User: The target is a PPC domain-containing protein from Bacteria candidate phyla.

Target sequence: MKYKKVNAGYFIKLEKGEEIIQGLTQFCEDNNIRSGSISGVGGTDNVAIKYYDLEKGEYLPKRFSGQSYEIVSLNGNISLVEDKPFVHLHIMLGDSDYRTFGGHLGSAVVDITCEIAINMSDSVINRKFNNEFKVNFWDF

Starting minibinder: SLNETVEELIEKLVDEFGMDREKIKETVKEYAKSEEQALLILLEMEYMLFESRPSFETVFKQVEMLYD

The two are predicted to dock like this:
């Protein structure tokens, strides 16, 4: 991973073999990032995405590998769960036929590169567990 | 983090979340084909626990669904 500090946050280059969720979570810990927005583009060859099943109150995960996918859209935010940074991302992937699919990101291993912008806030944004939906929601 | 060893991540899941050490080891042994994949599985488990507070049975089932 390489990065540049800018006025409102960071521009980050994730390298081939790095995992996006873990890499950005560690970056937030090391730099005391407590809230912000995330956007990015790049590639992945090993990605897990999820769909939230309302009836079960749980995520249904699926893994995609065996080819390189375009990261057409990577969008999300940073907030705190129990005082630790939580990176919440959704992803859209493009395949070699230019078909797109996506969902809630569970993990993505970078292929080629992933170029990320973080826009920080000075405020703390906390998450609290929601008993109805069984997910940690923003607490405000 | 990726700076952590497989053993350190297992102990983190046990100590911070109360997961069963032997069940974690069994799951990693069953599905991981390399040390790098073992690290990825363990990081995915940790993320699931922060994301939605699933039961431990659900965490192990989701790993099975991802890697079966």
């Amino acid at each position: 991973m390489k990065y540049k500090k800018v006025n409102a946050g960071y521009f980050i280059k994730l390298e081939k073999g790095e995992e996006i969720i873990q890499g950005l979570t560690q970056f937030c810990e090391d730099n005391n990032i407590r809230s912000g927005s995330i956007s990015g583009v790049g590639g992945t060859d090993n990605v897990a995405i999820k769909y939230y099943d309302l009836e079960k109150g749980e995520y249904l995960p699926k893994r995609f590998s065996g080819q390189s996918y375009e990261i057409v859209s990577l969008n999300g935010n940073i907030s705190l769960v129990e005082d630790k940074p939580f990176v919440h991302l959704h992803i859209m992937l493009g395949d070699s036929d230019y078909r797109t699919f996506g969902g809630h990101l569970g993990s993505a291993v970078v292929d080629i590169t992933c170029e990320i912008a973080i826009n920080m806030s000075d405020s703390v944004i906390n998450r609290k567990f929601n008993n109805e939906f069984k997910v940690n929601f923003w607490d405000f | 983090s990726l700076n952590e060893t497989v053993e350190e991540l297992i102990e983190k899941l046990v100590d911070e979340f109360g997961m069963d050490r032997e069940k974690i080891k069994e799951t990693v042994k069953e599905y991981a084909k390399s040390e790098e994949q073992a690290l990825l599985i363990l990081l995915e488990m940790e993320y699931m626990l922060f994301e939605s507070r699933p039961s431990f049975e659900t965490v192990f089932k989701q790993v099975e669904m991802l890697y079966d």

Expert: Every structure and binding outcome here is a prediction from modeling, not a measurement.

User: Identify the impact of Y to W at position 67 on this binder's binding strength.

Expert: Predicted binding strength increases, making this mutant the running best. Y67 hydrogen-bonds to the target's R63 and rests against it; W67 keeps only the packing. The broader ring may suit arginine's flat, charged end, and binder E51 also gains a backbone hydrogen bond to target N136.

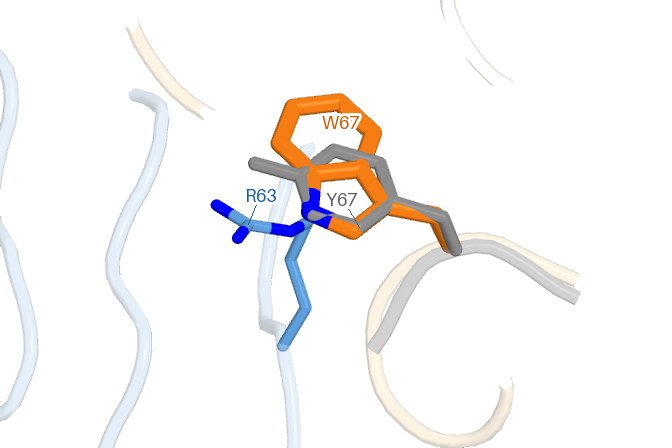
Y to W at position 67 beside target R63, with the old side chain gray, the new one orange and target residues blue. Only one of the repeated predictions is pictured each time, with dashes for its possible hydrogen bonds; the text counts only contacts that most of the models share.

User: Would a mutant with L to M at position 2, E to Y at 44 and E to R at 51 be preferred over the running best?

Expert: No, it is predicted to bind far worse. It has no reliable modeled placement, so its contacts are unknown. The original E44 and E51 form salt bridges with target R63 and K50, and removing both acids is a plausible cause.

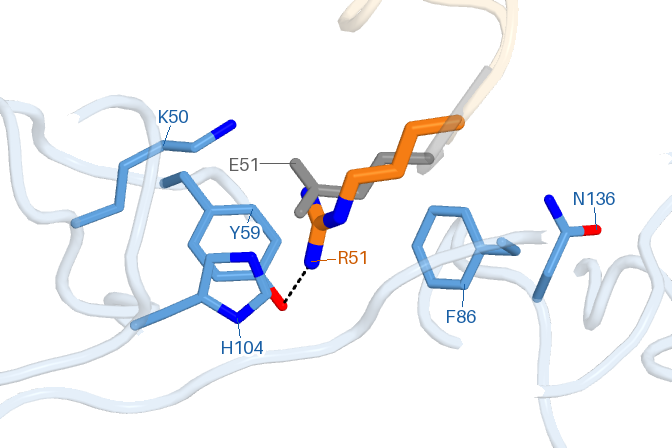
E to R at position 51, with target K50, Y59, F86 and H104.

User: With L to F at position 2, Y to Q at 47 and R to Q at 53, does the binder hold the target more or less avidly?

Expert: Less avidly, by prediction. Y47, on the binder's third helix, lies against target I21, F86 and G106 and hydrogen-bonds to the V87 backbone; Q47 retains only I21. Q53 gives up a salt bridge to target E82, while position 2 still just grazes Q22. This mutant alone cannot separate the effects.

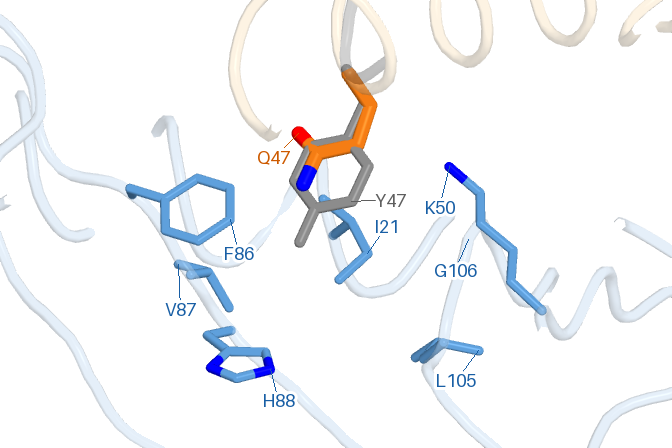
Y to Q at position 47, with target I21, F86, V87 and G106.

User: What is the impact of E to H at position 44, M to Y at 48 and R to L at 53?

Expert: Predicted binding strength falls sharply. H44 loses glutamate's salt bridge to target R63 and hydrogen bond to S107, and L53 loses the bridge to E82. Y48 only brushes target K50, E58 and Y59, apparently offering little in return.

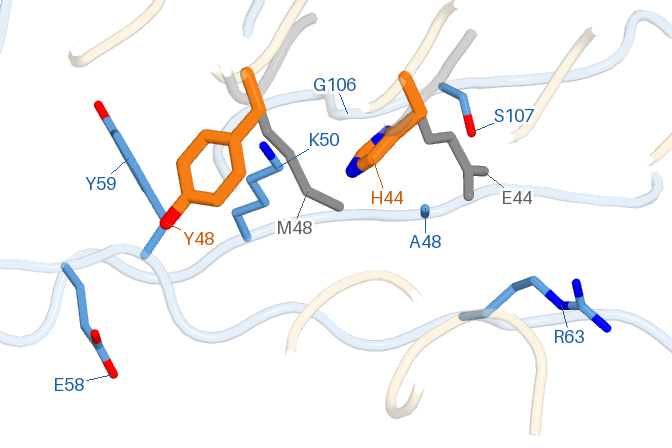
E to H at position 44 and M to Y at 48, with target K50, Y59, R63 and S107.

User: Would K to R at position 61 be preferred over the running best?

Expert: No, they are predicted to bind about equally, so K61 stays. On the binder's fourth helix, K61 sits near the similarly charged target K56, whereas R61 pairs with E58. Lysine reaches E58 in other models, so either base may serve.

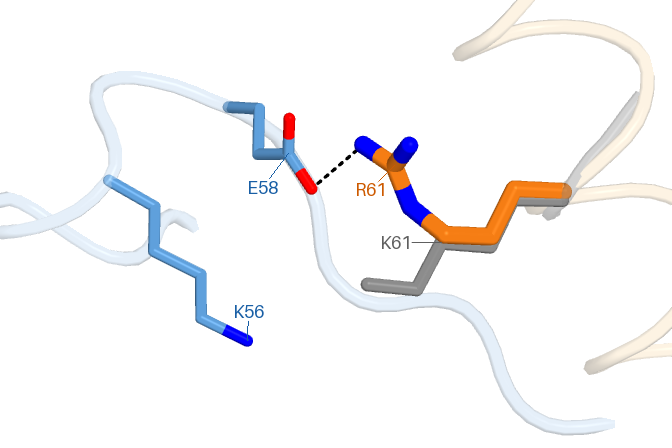
K to R at position 61, with target K56 and E58.

User: Does a mutant with E to D at position 51, Q to S at 62 and W to Y at 67 bind more or less avidly?

Expert: Less avidly, the prediction says. D51 keeps the bonds to target K50 and H104 but loses contact with Y59 and N136. S62 cannot reach the target's Y59 backbone as glutamine does, and Y67 undoes the earlier favorable mutation. Each smaller side chain may contribute.

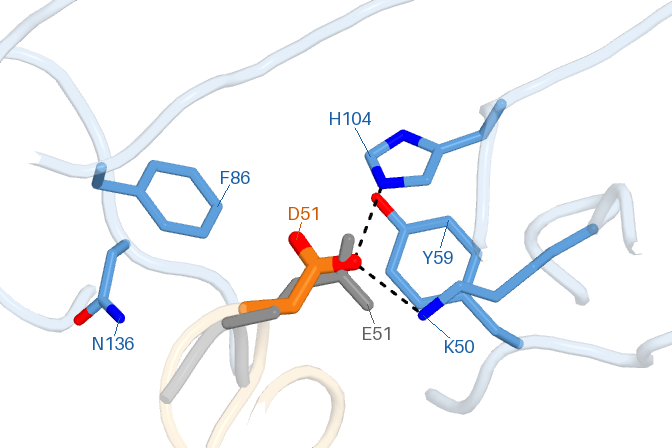
E to D at position 51, with target K50, Y59, H104 and N136.

User: Identify the impact of F to R at position 50.

Expert: Predicted binding strength is essentially unaffected, and the mutation is not kept. Binder F50 nestles against target V81, K84 and F86. R50 retains F86 and the backbone hydrogen bond to N136, but brings positive charge near K84, and binder R53 loses its bridge to E82. The contacts don't explain why this costs so little.

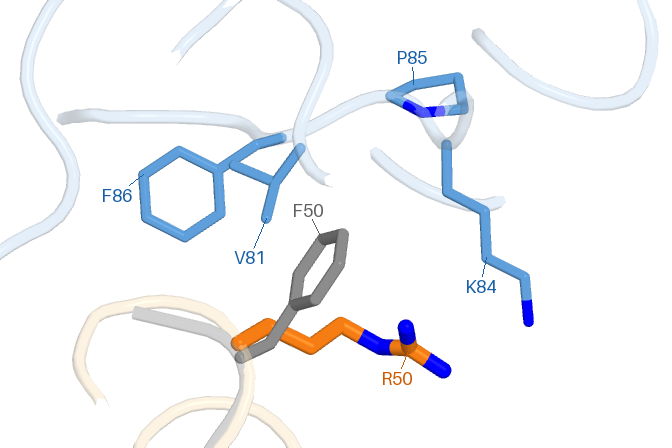
F to R at position 50, with target V81, K84 and F86.

User: Would L to A at position 43, E to Q at 51 and Q to R at 62 improve on the running best?

Expert: No, the running best is expected to bind far better. A43 still meets target Q22. Q51 hydrogen-bonds to target K50 but cannot form a salt bridge, while R62 loses the bond to Y59 and puts positive charge near that same lysine. Together they probably spoil the charge balance there.

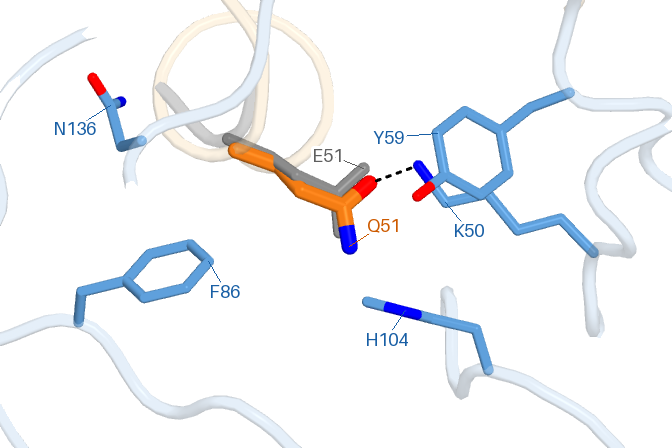
E to Q at position 51, with target K50, Y59, F86 and H104.

User: Does Y to Q at position 47, on its own, bind more or less avidly?

Expert: Less avidly in the model. Q47 again touches only target I21, losing F86, G106 and the V87 backbone bond, and binder E51 slips off Y59. This isolates position 47 and suggests that a flexible amide cannot replace tyrosine's ring and hydroxyl.

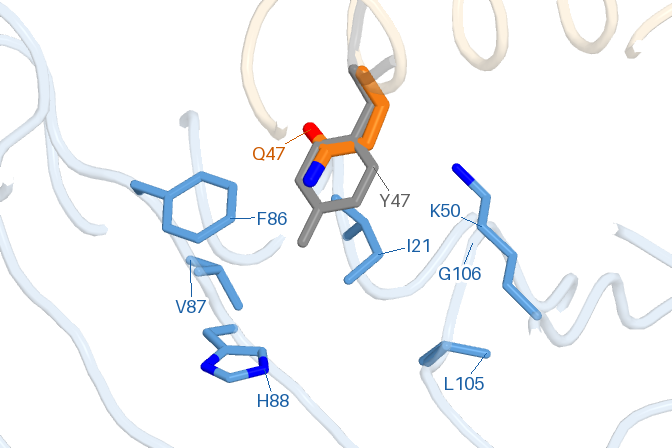
Y to Q at position 47, with target I21, F86, V87 and G106.

User: What does L to M at position 43 do to binding strength?

Expert: It is predicted to change little, so L43 stays. Both side chains lean on target Q22, a contact that seems indifferent between nonpolar residues of similar size.

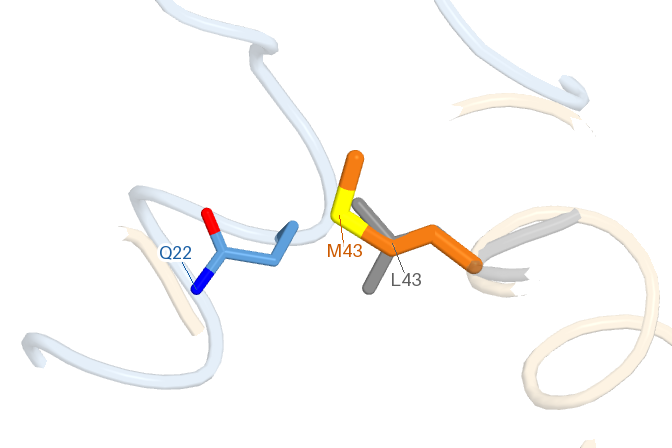
L to M at position 43, with target Q22.

User: Would a mutant with L to F at position 2, F to R at 50 and R to Q at 53 be preferred?

Expert: Yes, it is predicted to bind better and becomes the running best, with W67 retained. F2 lightly touches target E19 as well as Q22. R50 keeps F86 and N136 but leaves V81, and Q53 stays against F129 without the E82 salt bridge. These contacts don't explain the gain. R50 alone makes little difference, and neither other mutation is isolated, so the credit goes to the combination.

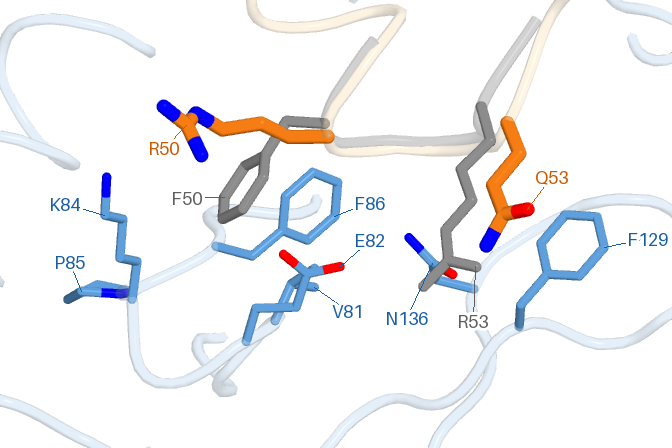
F to R at position 50 and R to Q at 53, with target E82, K84, F86 and F129.

User: Does E to Q at position 44 bind more or less avidly than this new running best?

Expert: Less avidly, as computed. Q44 trades the bonds to target R63 and S107 for a hydrogen bond to the G106 backbone, and binder L66 loses contact with target P61 and K62. Since glutamine is nearly glutamate's shape, the negative charge is probably what matters.

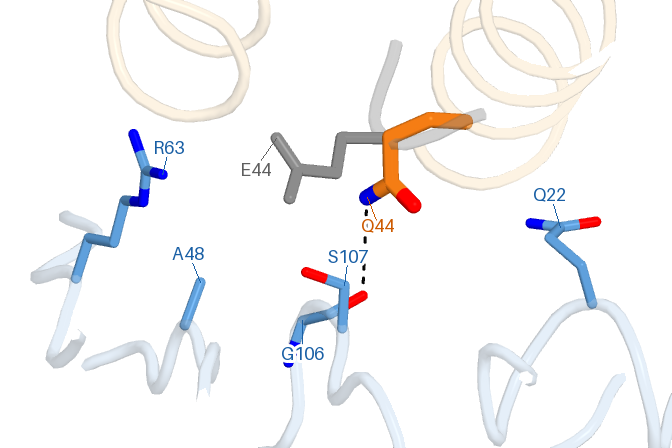
E to Q at position 44, with target R63, G106 and S107.

User: Identify the impact of E to D at position 11.

Expert: Predicted binding strength is about the same, and E11 stays. Neither acid makes lasting contact with the target from this spot on the binder's first helix.

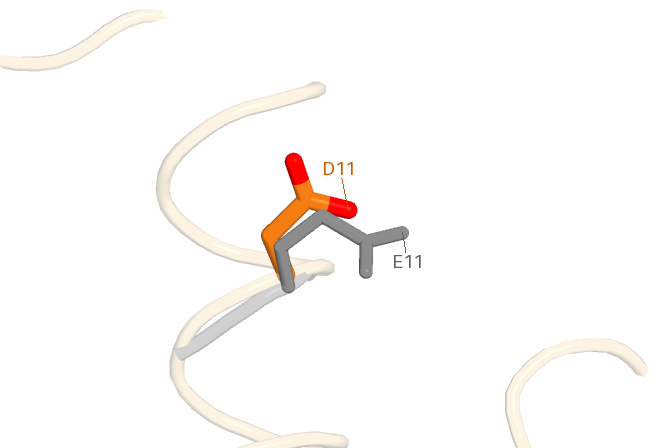
E to D at position 11, with no target residue near enough to draw.

User: Would E to V at position 51 be preferred over the running best?

Expert: No, the running best is predicted to bind better. V51 preserves packing with target Y59 and F86 and backbone bonding to N136, but forfeits the K50 salt bridge and H104 hydrogen bond. Nonpolar contact apparently cannot substitute for the carboxylate.

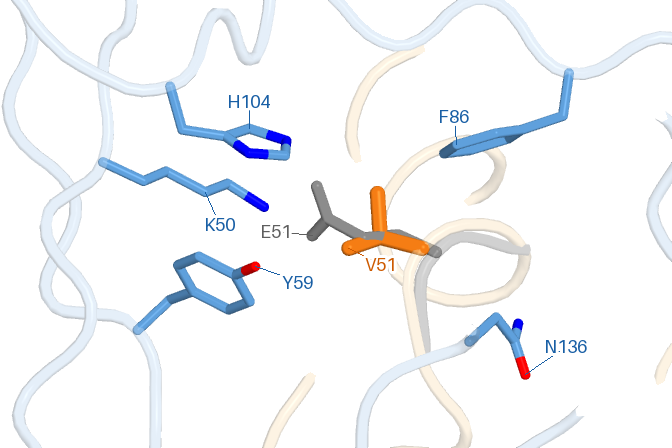
E to V at position 51, with target K50, Y59, F86 and H104.

User: Does Y to W at position 47 bind more or less avidly?

Expert: Less avidly, by prediction. W47 lies against target E19, I21 and Q22, abandoning F86 and the V87 backbone bond. With glutamine also falling short, the site seems to need tyrosine's particular shape and hydroxyl rather than mere bulk.

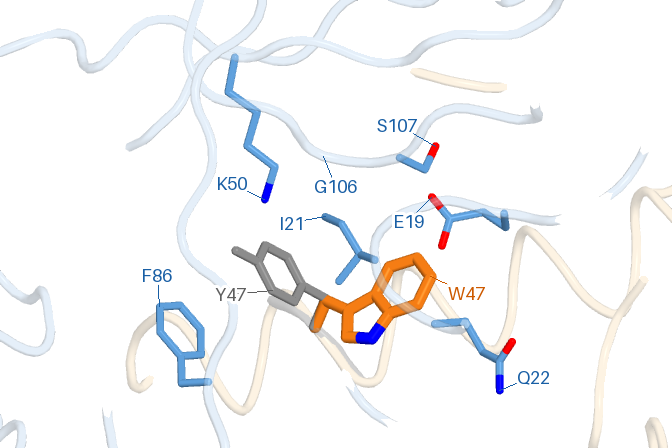
Y to W at position 47, with target E19, I21, Q22 and F86.

User: What is the impact of L to A at position 43, E to Y at 44 and L to M at 66?

Expert: Predicted binding strength drops greatly. Y44 rests on target G106 without bonding to R63 or S107. M66 swaps leucine's packing along target P61, K62 and R63 for A48, while A43 still touches Q22. Losing E44 is costly even alone, but the others may add to it.

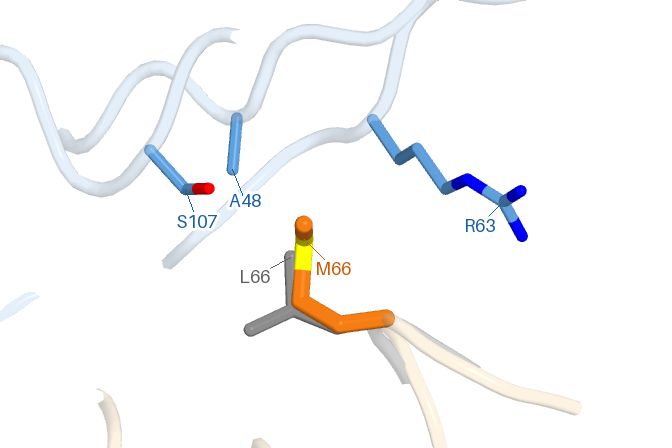
L to M at position 66, with the old binder laid onto the new pose beside target A48, R63 and S107.

User: Would F to Y at position 2, K to E at 61 and Q to Y at 62 be preferred?

Expert: No, this mutant is expected to bind far worse. Y2 gains contact with target Q26, but E61 loses lysine's bridge to E58, and Y62 lies against target K50 and P61 without bonding to Y59. The binder shifts, breaking its E16 and E44 bridges to target K84 and R63. Charge reversal and added bulk could both contribute.

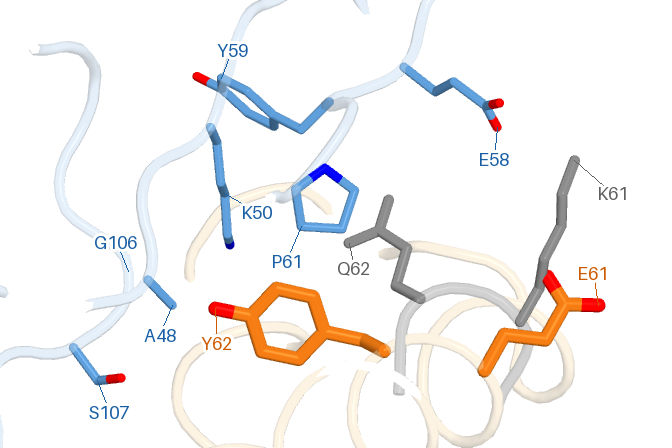
Q to Y at position 62 and K to E at 61, with target K50, E58, Y59 and P61.

User: With L to W at position 40, E to S at 44 and E to D at 51, is binding more or less avid?

Expert: Far less avid in the prediction. W40 settles against target E19 in place of leucine's scattered light contacts. S44 loses its hold on the target, and D51 keeps K50 and H104 but loses Y59 and N136. Binder W67 also leaves R63. Shortening both glutamates probably loosens the interface.

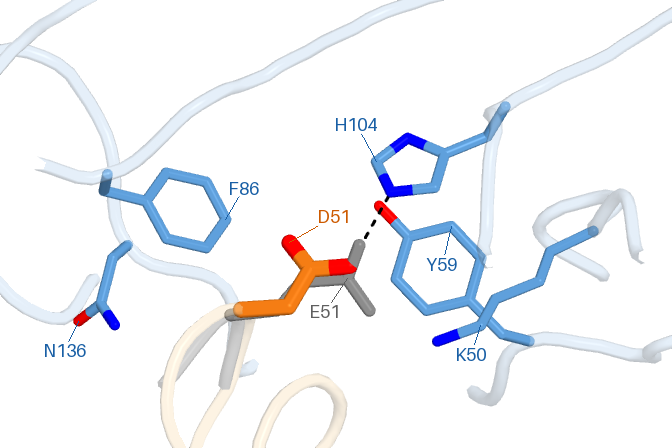
E to D at position 51, with target K50, Y59, F86 and H104.

User: Which design is best overall, and what does this target want?

Expert: The best carries L to F at position 2, F to R at 50, R to Q at 53 and Y to W at 67. It is predicted to bind better than the start, with a confidently modeled interface.

Final sequence: SFNETVEELIEKLVDEFGMDREKIKETVKEYAKSEEQALLILLEMEYMLRESQPSFETVFKQVEMLWD

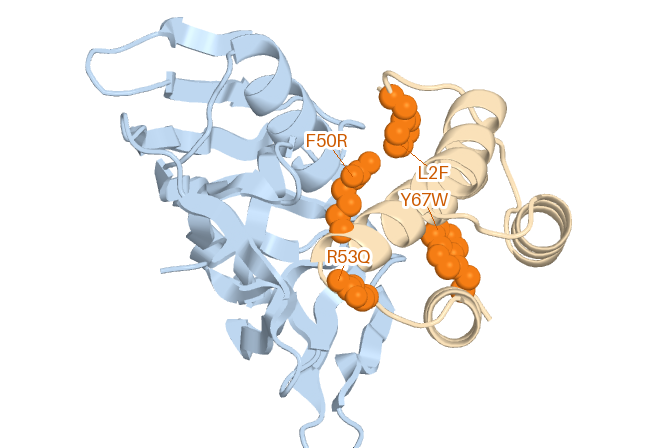
The final complex, with the target pale blue, the binder pale orange and side chains that differ from the start as orange spheres.

The predictions favor keeping three residues on the binder's third helix: E44 to meet target R63 and S107, Y47 to fit I21, F86 and the V87 backbone, and E51 to engage K50 and H104. They also favor tryptophan over tyrosine at binder position 67, against R63.

With less certainty, they favor a base at binder position 61 for target E58, glutamine at 62 for the Y59 backbone, and leucine at 66 along target P61 to R63. Binder F2, R50 and Q53 are favored as a set, while positions 11 and 43 tolerate conservative swaps. The changes to avoid, by these predictions, are neutralizing or shortening the glutamates at 44 and 51, replacing Y47, and probably adding positive charge beside the target's K50.